The target is a bacterial DUF4406 domain-containing protein.

Target sequence: MIVVYIAGPFRGPNSWEIESNIRRAETLALEVWRAGAAVLCPHTNTRYFQGAAPDEVWLDGDLEMLRRCDAVLLTADWQRSSGARAERAEAIRVGIPVYIEEEGRPIPLELRDLIERGIRL

Starting antibody Fv, with heavy (HC) and light (LC) chains each numbered sequentially: VH: QVELVQSGAEVKKPGESLKISCKGSGYDFSDSSIGWVRQAPGKGLEWMGIIYLDRDKIRYSPSFQGQVTISADKSISTAYLQWSSLKASDTAMYYCATNQGLVSGLDYWGQGTLVTVSS VL: DIALTQPASVSGSPGQSITISCTGTSSDKHFVSAVSWYQQHPGKAPKLMIYDVFFRPSGVSNRFSGSKSGNTASLTISGLQAEDEADYYCSSSLVSTLLLVFGGGTKLTVL

This is the structural model for those sequences.
């Protein structure tokens, strides 16, 4: 069984946008769980923690968890998030394969195949 | 200062073996990667492959799979590119490169090792 | 598979702006967002000028900028100077396979 890290926007200008970002990440995470992988979704780990510590505390911890995952799955809008861009850069640096959610296909076919086979790249 | 220092130029004959090196300093070598790039005389850049040292994983470009061996010795912060039997078409400049921090492109490059293979 | 197409050469006069294109043929529509640009002077190692389409590493002049449209990324050099005469390479990756590909290169001549 592989472990997939979900990366995407978290922050927003208000609580509605933050909740919307979390819900999108959760929905993607659920699809990956149903496909047969374990999921690390940082959006659900720290959803109530905003402001309780400097932002680098969350980012540093998230990067540590990411390094222990087998793949990264980015939400379609990852580019608008500095956190998601940092997570992608770290995955590239350490050689963890990165996939991107597509409209109509939340889990790309390549990633779905790896999940079903339990293959680590 | 992040620095990649490569071994010196080589002149070889077809069929000979060769191992060239790339030594990294000024950063945590074992927590990073070393990529290899080939440039034939007067030609463009070609990606050969990469070693990810933290995960002990090697990835080859399809064009170079089975043609070269990438390896490393973490104890001396050195990566290697190796041929078992050189061909004249292996004549090229060979660069090692890495990315650091949150920069996703290759921001640090070695000086290059010129390999000349001729009869 | 990604194939990156660049013009073989471009030229401009000092002070002008020039643009170098990098057009992909991959079915992976996300490759364009991973484009980096490298400058190479004769006899020297390549230097990273732009990564992820838009971003300059520390120490790179703001005369260098990047953009994208469709399957094409572009490098723009404003206020062209003689030292900008070099070869320029784009690169991108299919991050799922960790395969990096370079374009064929563009020779910039400053007239």

All structures and effects are computed rather than measured, with each effect resting on how a structure prediction model rates the interface.

## Candidate 1: HC position 54

D to R at HC position 54, in CDR-H2, is predicted to improve binding greatly. The aspartate has no stable contact, whereas the arginine lies against target R67 and V94. HC R55 also gains a hydrogen bond to the backbone of target C69, while HC L102 leaves target A86. The longer reach appears to outweigh any repulsion from nearby target R68. This candidate becomes the reference.

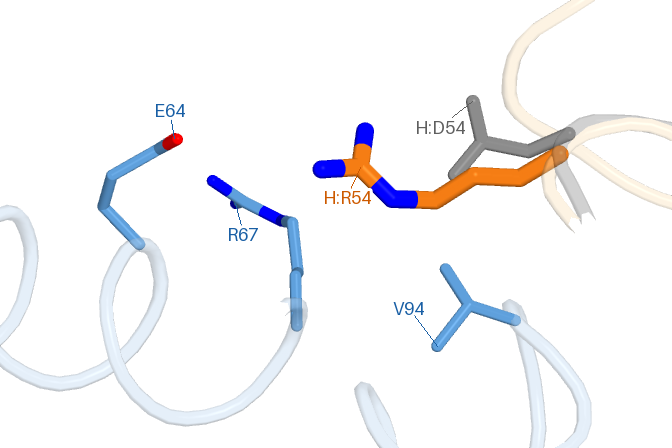
D to R at HC position 54, with the old side chain gray, the new one orange, and target E64, R67 and V94 blue. Each close-up shows one of several predicted models, with close polar atoms joined by dashes; a bond that most other predictions lack is treated as absent in the text.

## Candidate 2: HC position 59

R to I at HC position 59, in CDR-H2, leaves predicted binding about the same. The arginine only grazes target L121, so little seems lost when isoleucine makes no lasting contact. LC V95 gains a backbone hydrogen bond with target V98 without evident benefit, and the reference stands.

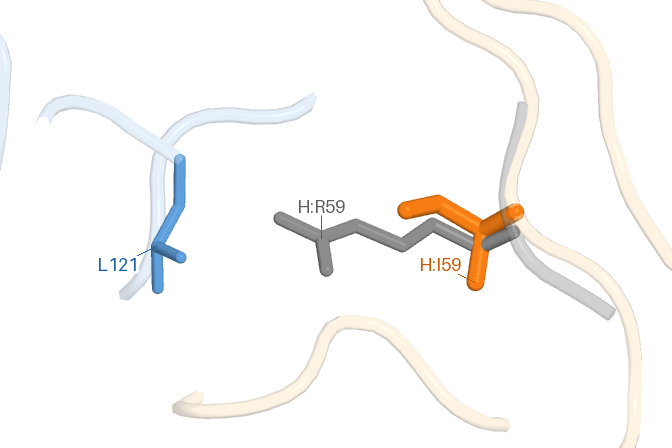
R to I at HC position 59, beside target L121.

## Candidate 3: HC position 52

With Y to F at HC position 52, in CDR-H2, the candidate is predicted to bind about as well as the reference. Both rings rest on target V94 and G95. Phenylalanine gives up contact with target R93, while HC S104 picks up target A89. The hydroxyl appears dispensable, but the substitution is not kept.

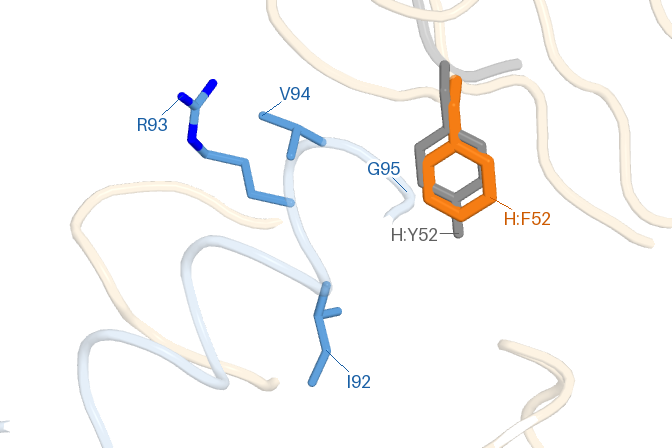
Y to F at HC position 52, with target I92, R93, V94 and G95.

## Candidate 4: HC position 32

S to A at HC position 32, in CDR-H1, has no clear effect on predicted binding. Either residue only brushes target R93, suggesting that the hydroxyl contributes little in this setting. Serine stays.

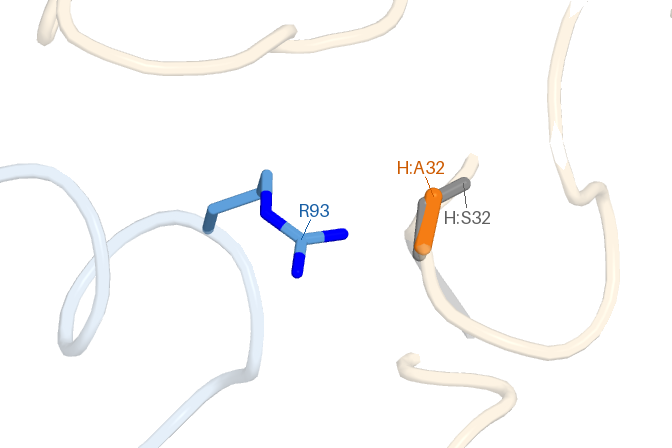
S to A at HC position 32, near target R93.

## Candidate 5: HC position 32

S to T at HC position 32 is predicted to leave binding essentially unchanged. Contact with target R93 remains faint. HC R55 shifts its hydrogen bond from the backbone of target C69 to that of G95, HC R54 nears the like charge of target R67, and LC K29 meets target E102. These shifts may be minor or may cancel, and the reference is retained.

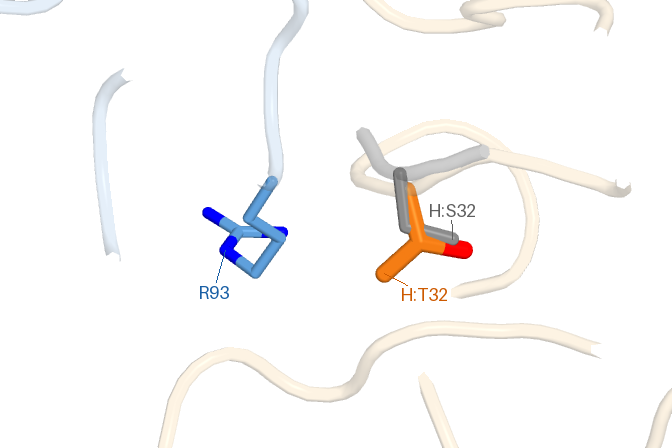
S to T at HC position 32, near target R93.

## Candidate 6: LC position 33

Predicted binding holds steady with S to R at LC position 33, in CDR-L1. Serine scarcely reaches target Q79, whereas arginine lies against it and hydrogen bonds to both Q79 and the backbone of target A76. HC R55 loses its bond to target C69. The added contacts bring no net advantage, perhaps because exposed polar groups bond equally well with water. The substitution is set aside.

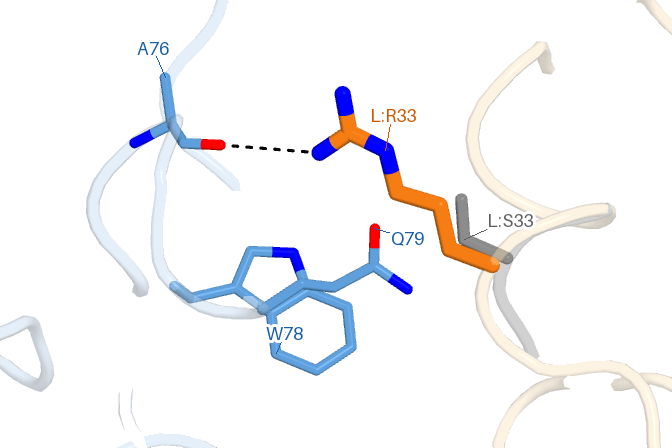
S to R at LC position 33, with target A76, W78 and Q79.

## Candidate 7: LC position 55

F to E at LC position 55, in CDR-L2, makes little difference to predicted binding. The ring leans on target R85, while glutamate finds no stable partner despite its complementary charge. Elsewhere, LC V95 gains a backbone hydrogen bond with target V98, and HC R54 approaches the positive charge of target R67. The ring contact seems nonessential, though phenylalanine stays.

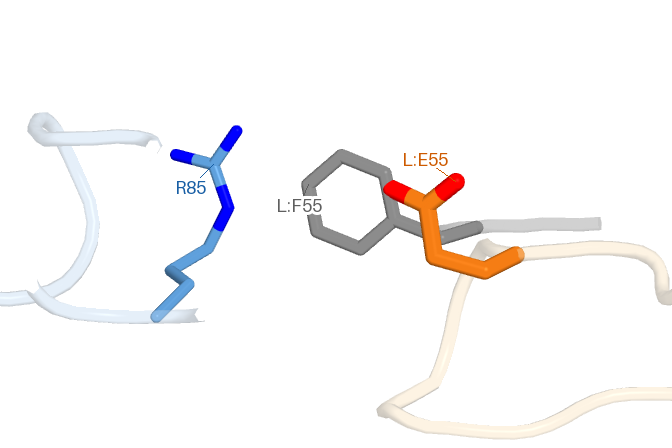
F to E at LC position 55, beside target R85.

## Candidate 8: HC position 31

The candidate carrying D to Q at HC position 31, in CDR-H1, is predicted to bind better. It gives up a salt bridge with target R93 but keeps the hydrogen bond from its backbone to that residue. In CDR-H3, HC N99 now hydrogen bonds to the backbone of target A89, HC S104 bonds to target R88, and HC L102 returns to target A86. Releasing the salt bridge may let this neighboring loop settle against the target helix. The candidate becomes the reference, with HC R54 retained.

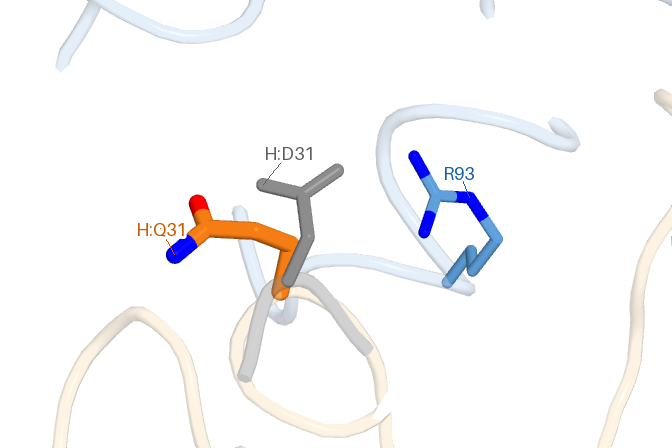
D to Q at HC position 31, next to target R93.

## Candidate 9: HC position 52

On the updated reference, Y to F at HC position 52 is predicted to be neutral for binding. Both residues cover target V94 and G95, again suggesting that the ring matters more than its hydroxyl. Tyrosine remains.

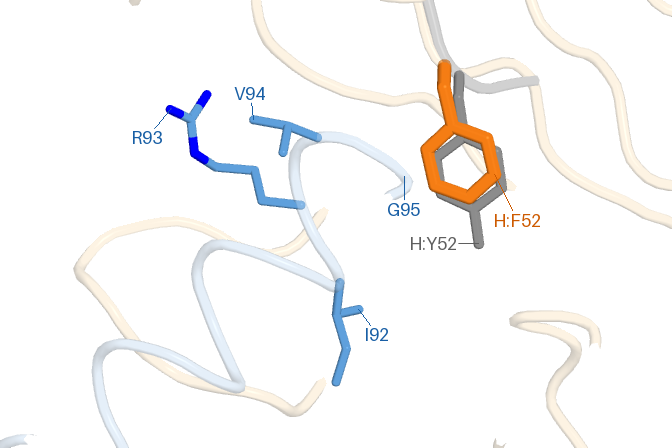
Y to F at HC position 52, alongside target I92 through G95.

## Candidate 10: HC position 54

R to S at HC position 54 is predicted to impair binding. In the reference, arginine lies along target R67 and V94 and hydrogen bonds to the R67 backbone, whereas serine just grazes V94. LC H30 also loses contact with target E102, and LC D52 with target W78. Since both aspartate and serine trail arginine, its advantage probably involves reach and not merely removal of a negative charge. Arginine is kept.

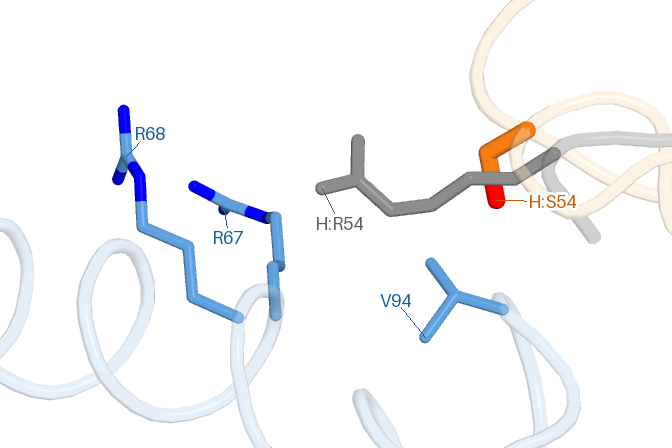
R to S at HC position 54, with target R67, R68 and V94.

## Candidate 11: HC position 104

With S to G at HC position 104, in CDR-H3, the Fv is predicted to bind worse. Serine hydrogen bonds to target R88 and sits against A89, while glycine hardly meets either. HC N99 also loses its bond to the target A89 backbone. Removing the side chain likely costs packing and loosens the loop, and the reference is unchanged.

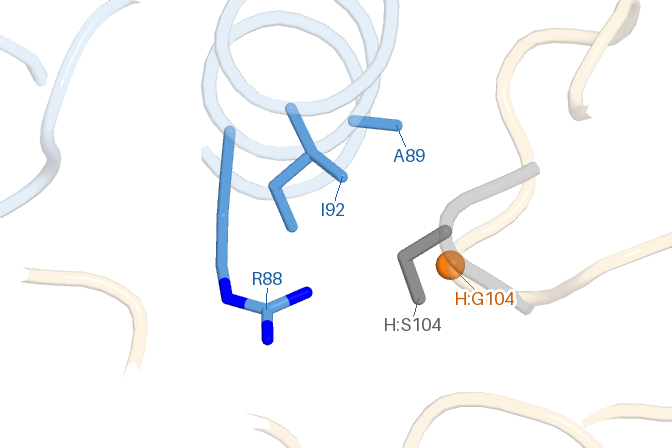
S to G at HC position 104, with target R88, A89 and I92.

## Candidate 12: LC position 95

V to A at LC position 95, in CDR-L3, yields about the same predicted binding. Valine fits against target V98 and Y99, whereas alanine keeps only slight contact with V98. The contacts do not explain why this loss is tolerated. Valine is retained.

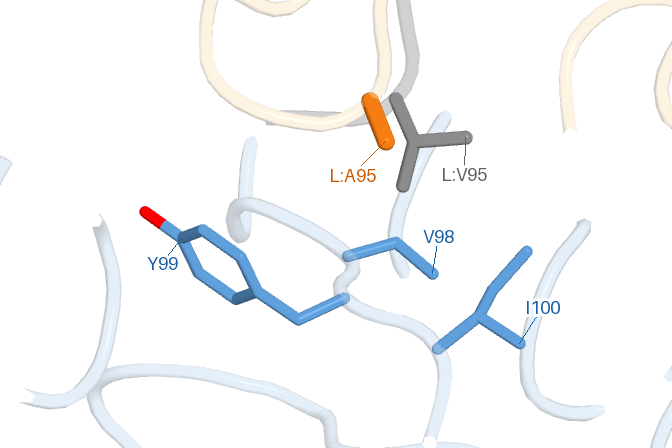
V to A at LC position 95, with target V98, Y99 and I100.

## Candidate 13: LC position 34

No appreciable change in binding is predicted for A to S at LC position 34, in CDR-L1. Both residues skim target R88, and the added hydroxyl finds no target partner. LC H30 parts from target E102 at no apparent cost. The reference stands.

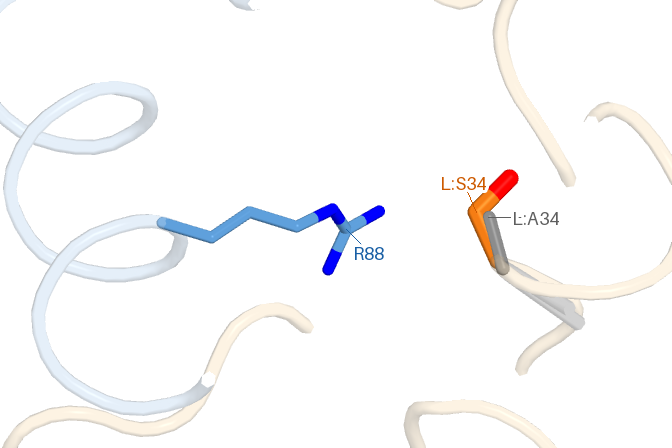
A to S at LC position 34, near target R88.

## Candidate 14: HC position 32

S to Y at HC position 32 is predicted to impair binding severely. Tyrosine presses on target R93, which serine only brushes. HC Y52 also gains contact with R93, and HC R55 bonds to the backbone of target L121. However, HC N99 and S104 lose their hydrogen bonds to target A89 and R88, and HC L102 separates from target L63. As alanine and threonine are tolerated on an earlier reference, the bulky ring plausibly unseats CDR-H3. The substitution is discarded.

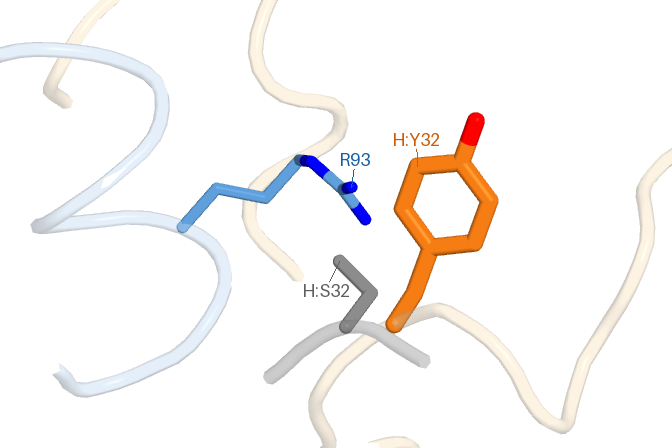
S to Y at HC position 32, near target R93.

## Candidate 15: LC position 98

L to F at LC position 98, in CDR-L3, is predicted to improve binding. Leucine contacts only target G95, while phenylalanine spans G95, P97 and L121. The broader nonpolar contact apparently outweighs losses elsewhere: HC K57 releases target L121, and HC S104 no longer hydrogen bonds to target R88. The substitution is carried forward.

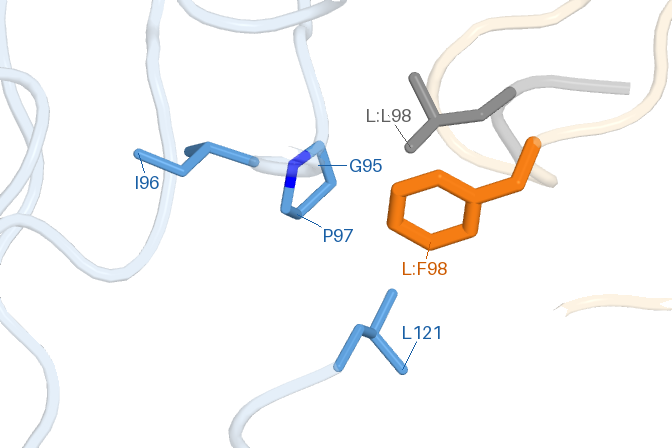
L to F at LC position 98, with target G95, I96, P97 and L121.

## Resulting design and target preferences

Candidate 15 is the best overall and is predicted to bind far better than the starting Fv, with a confidently modelled interface. It combines D to R at HC position 54, D to Q at HC position 31 and L to F at LC position 98.

Final sequence: VH: QVELVQSGAEVKKPGESLKISCKGSGYDFSQSSIGWVRQAPGKGLEWMGIIYLRRDKIRYSPSFQGQVTISADKSISTAYLQWSSLKASDTAMYYCATNQGLVSGLDYWGQGTLVTVSS VL: DIALTQPASVSGSPGQSITISCTGTSSDKHFVSAVSWYQQHPGKAPKLMIYDVFFRPSGVSNRFSGSKSGNTASLTISGLQAEDEADYYCSSSLVSTFLLVFGGGTKLTVL

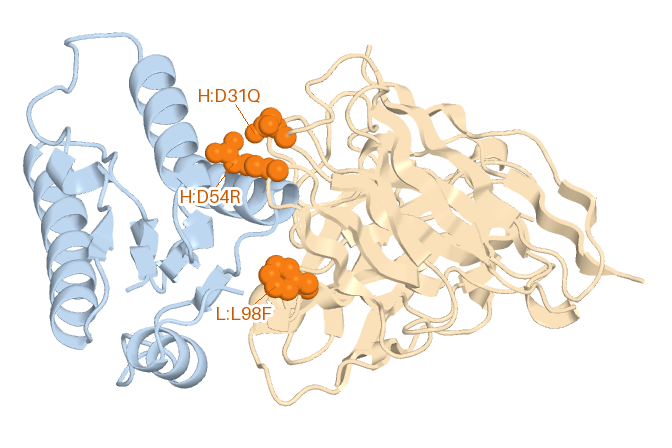
The final complex, with the target pale blue, the binder pale orange and the substituted side chains as orange spheres.

The predictions favor a binder that wraps around the target helix ending at V94 and the loop and strand beyond it. In the final model, HC Q31, S32 and S33 hydrogen bond with target R93, while HC N99, L102 and S104 line the helix around target A86 and A89. LC D52 forms a salt bridge with target R88, and LC V95, S96 and H30 cover target V98 through I100.

The favored side chains are a long arginine at HC 54, neutral glutamine over aspartate at HC 31, and an aromatic ring at LC 98. Tyrosine and phenylalanine serve equally at HC 52. HC 32 is best kept small, and serine suits HC 104, perhaps more for its packing than for its hydrogen bond.

The predictions disfavor short residues at HC 54, glycine at HC 104 and a bulky ring at HC 32. Although the site is rich in arginine, acidic residues offer no predicted advantage at HC 31, HC 54 or LC 55, and extra contacts appear to be a poor trade when they pull CDR-H3 away from the helix.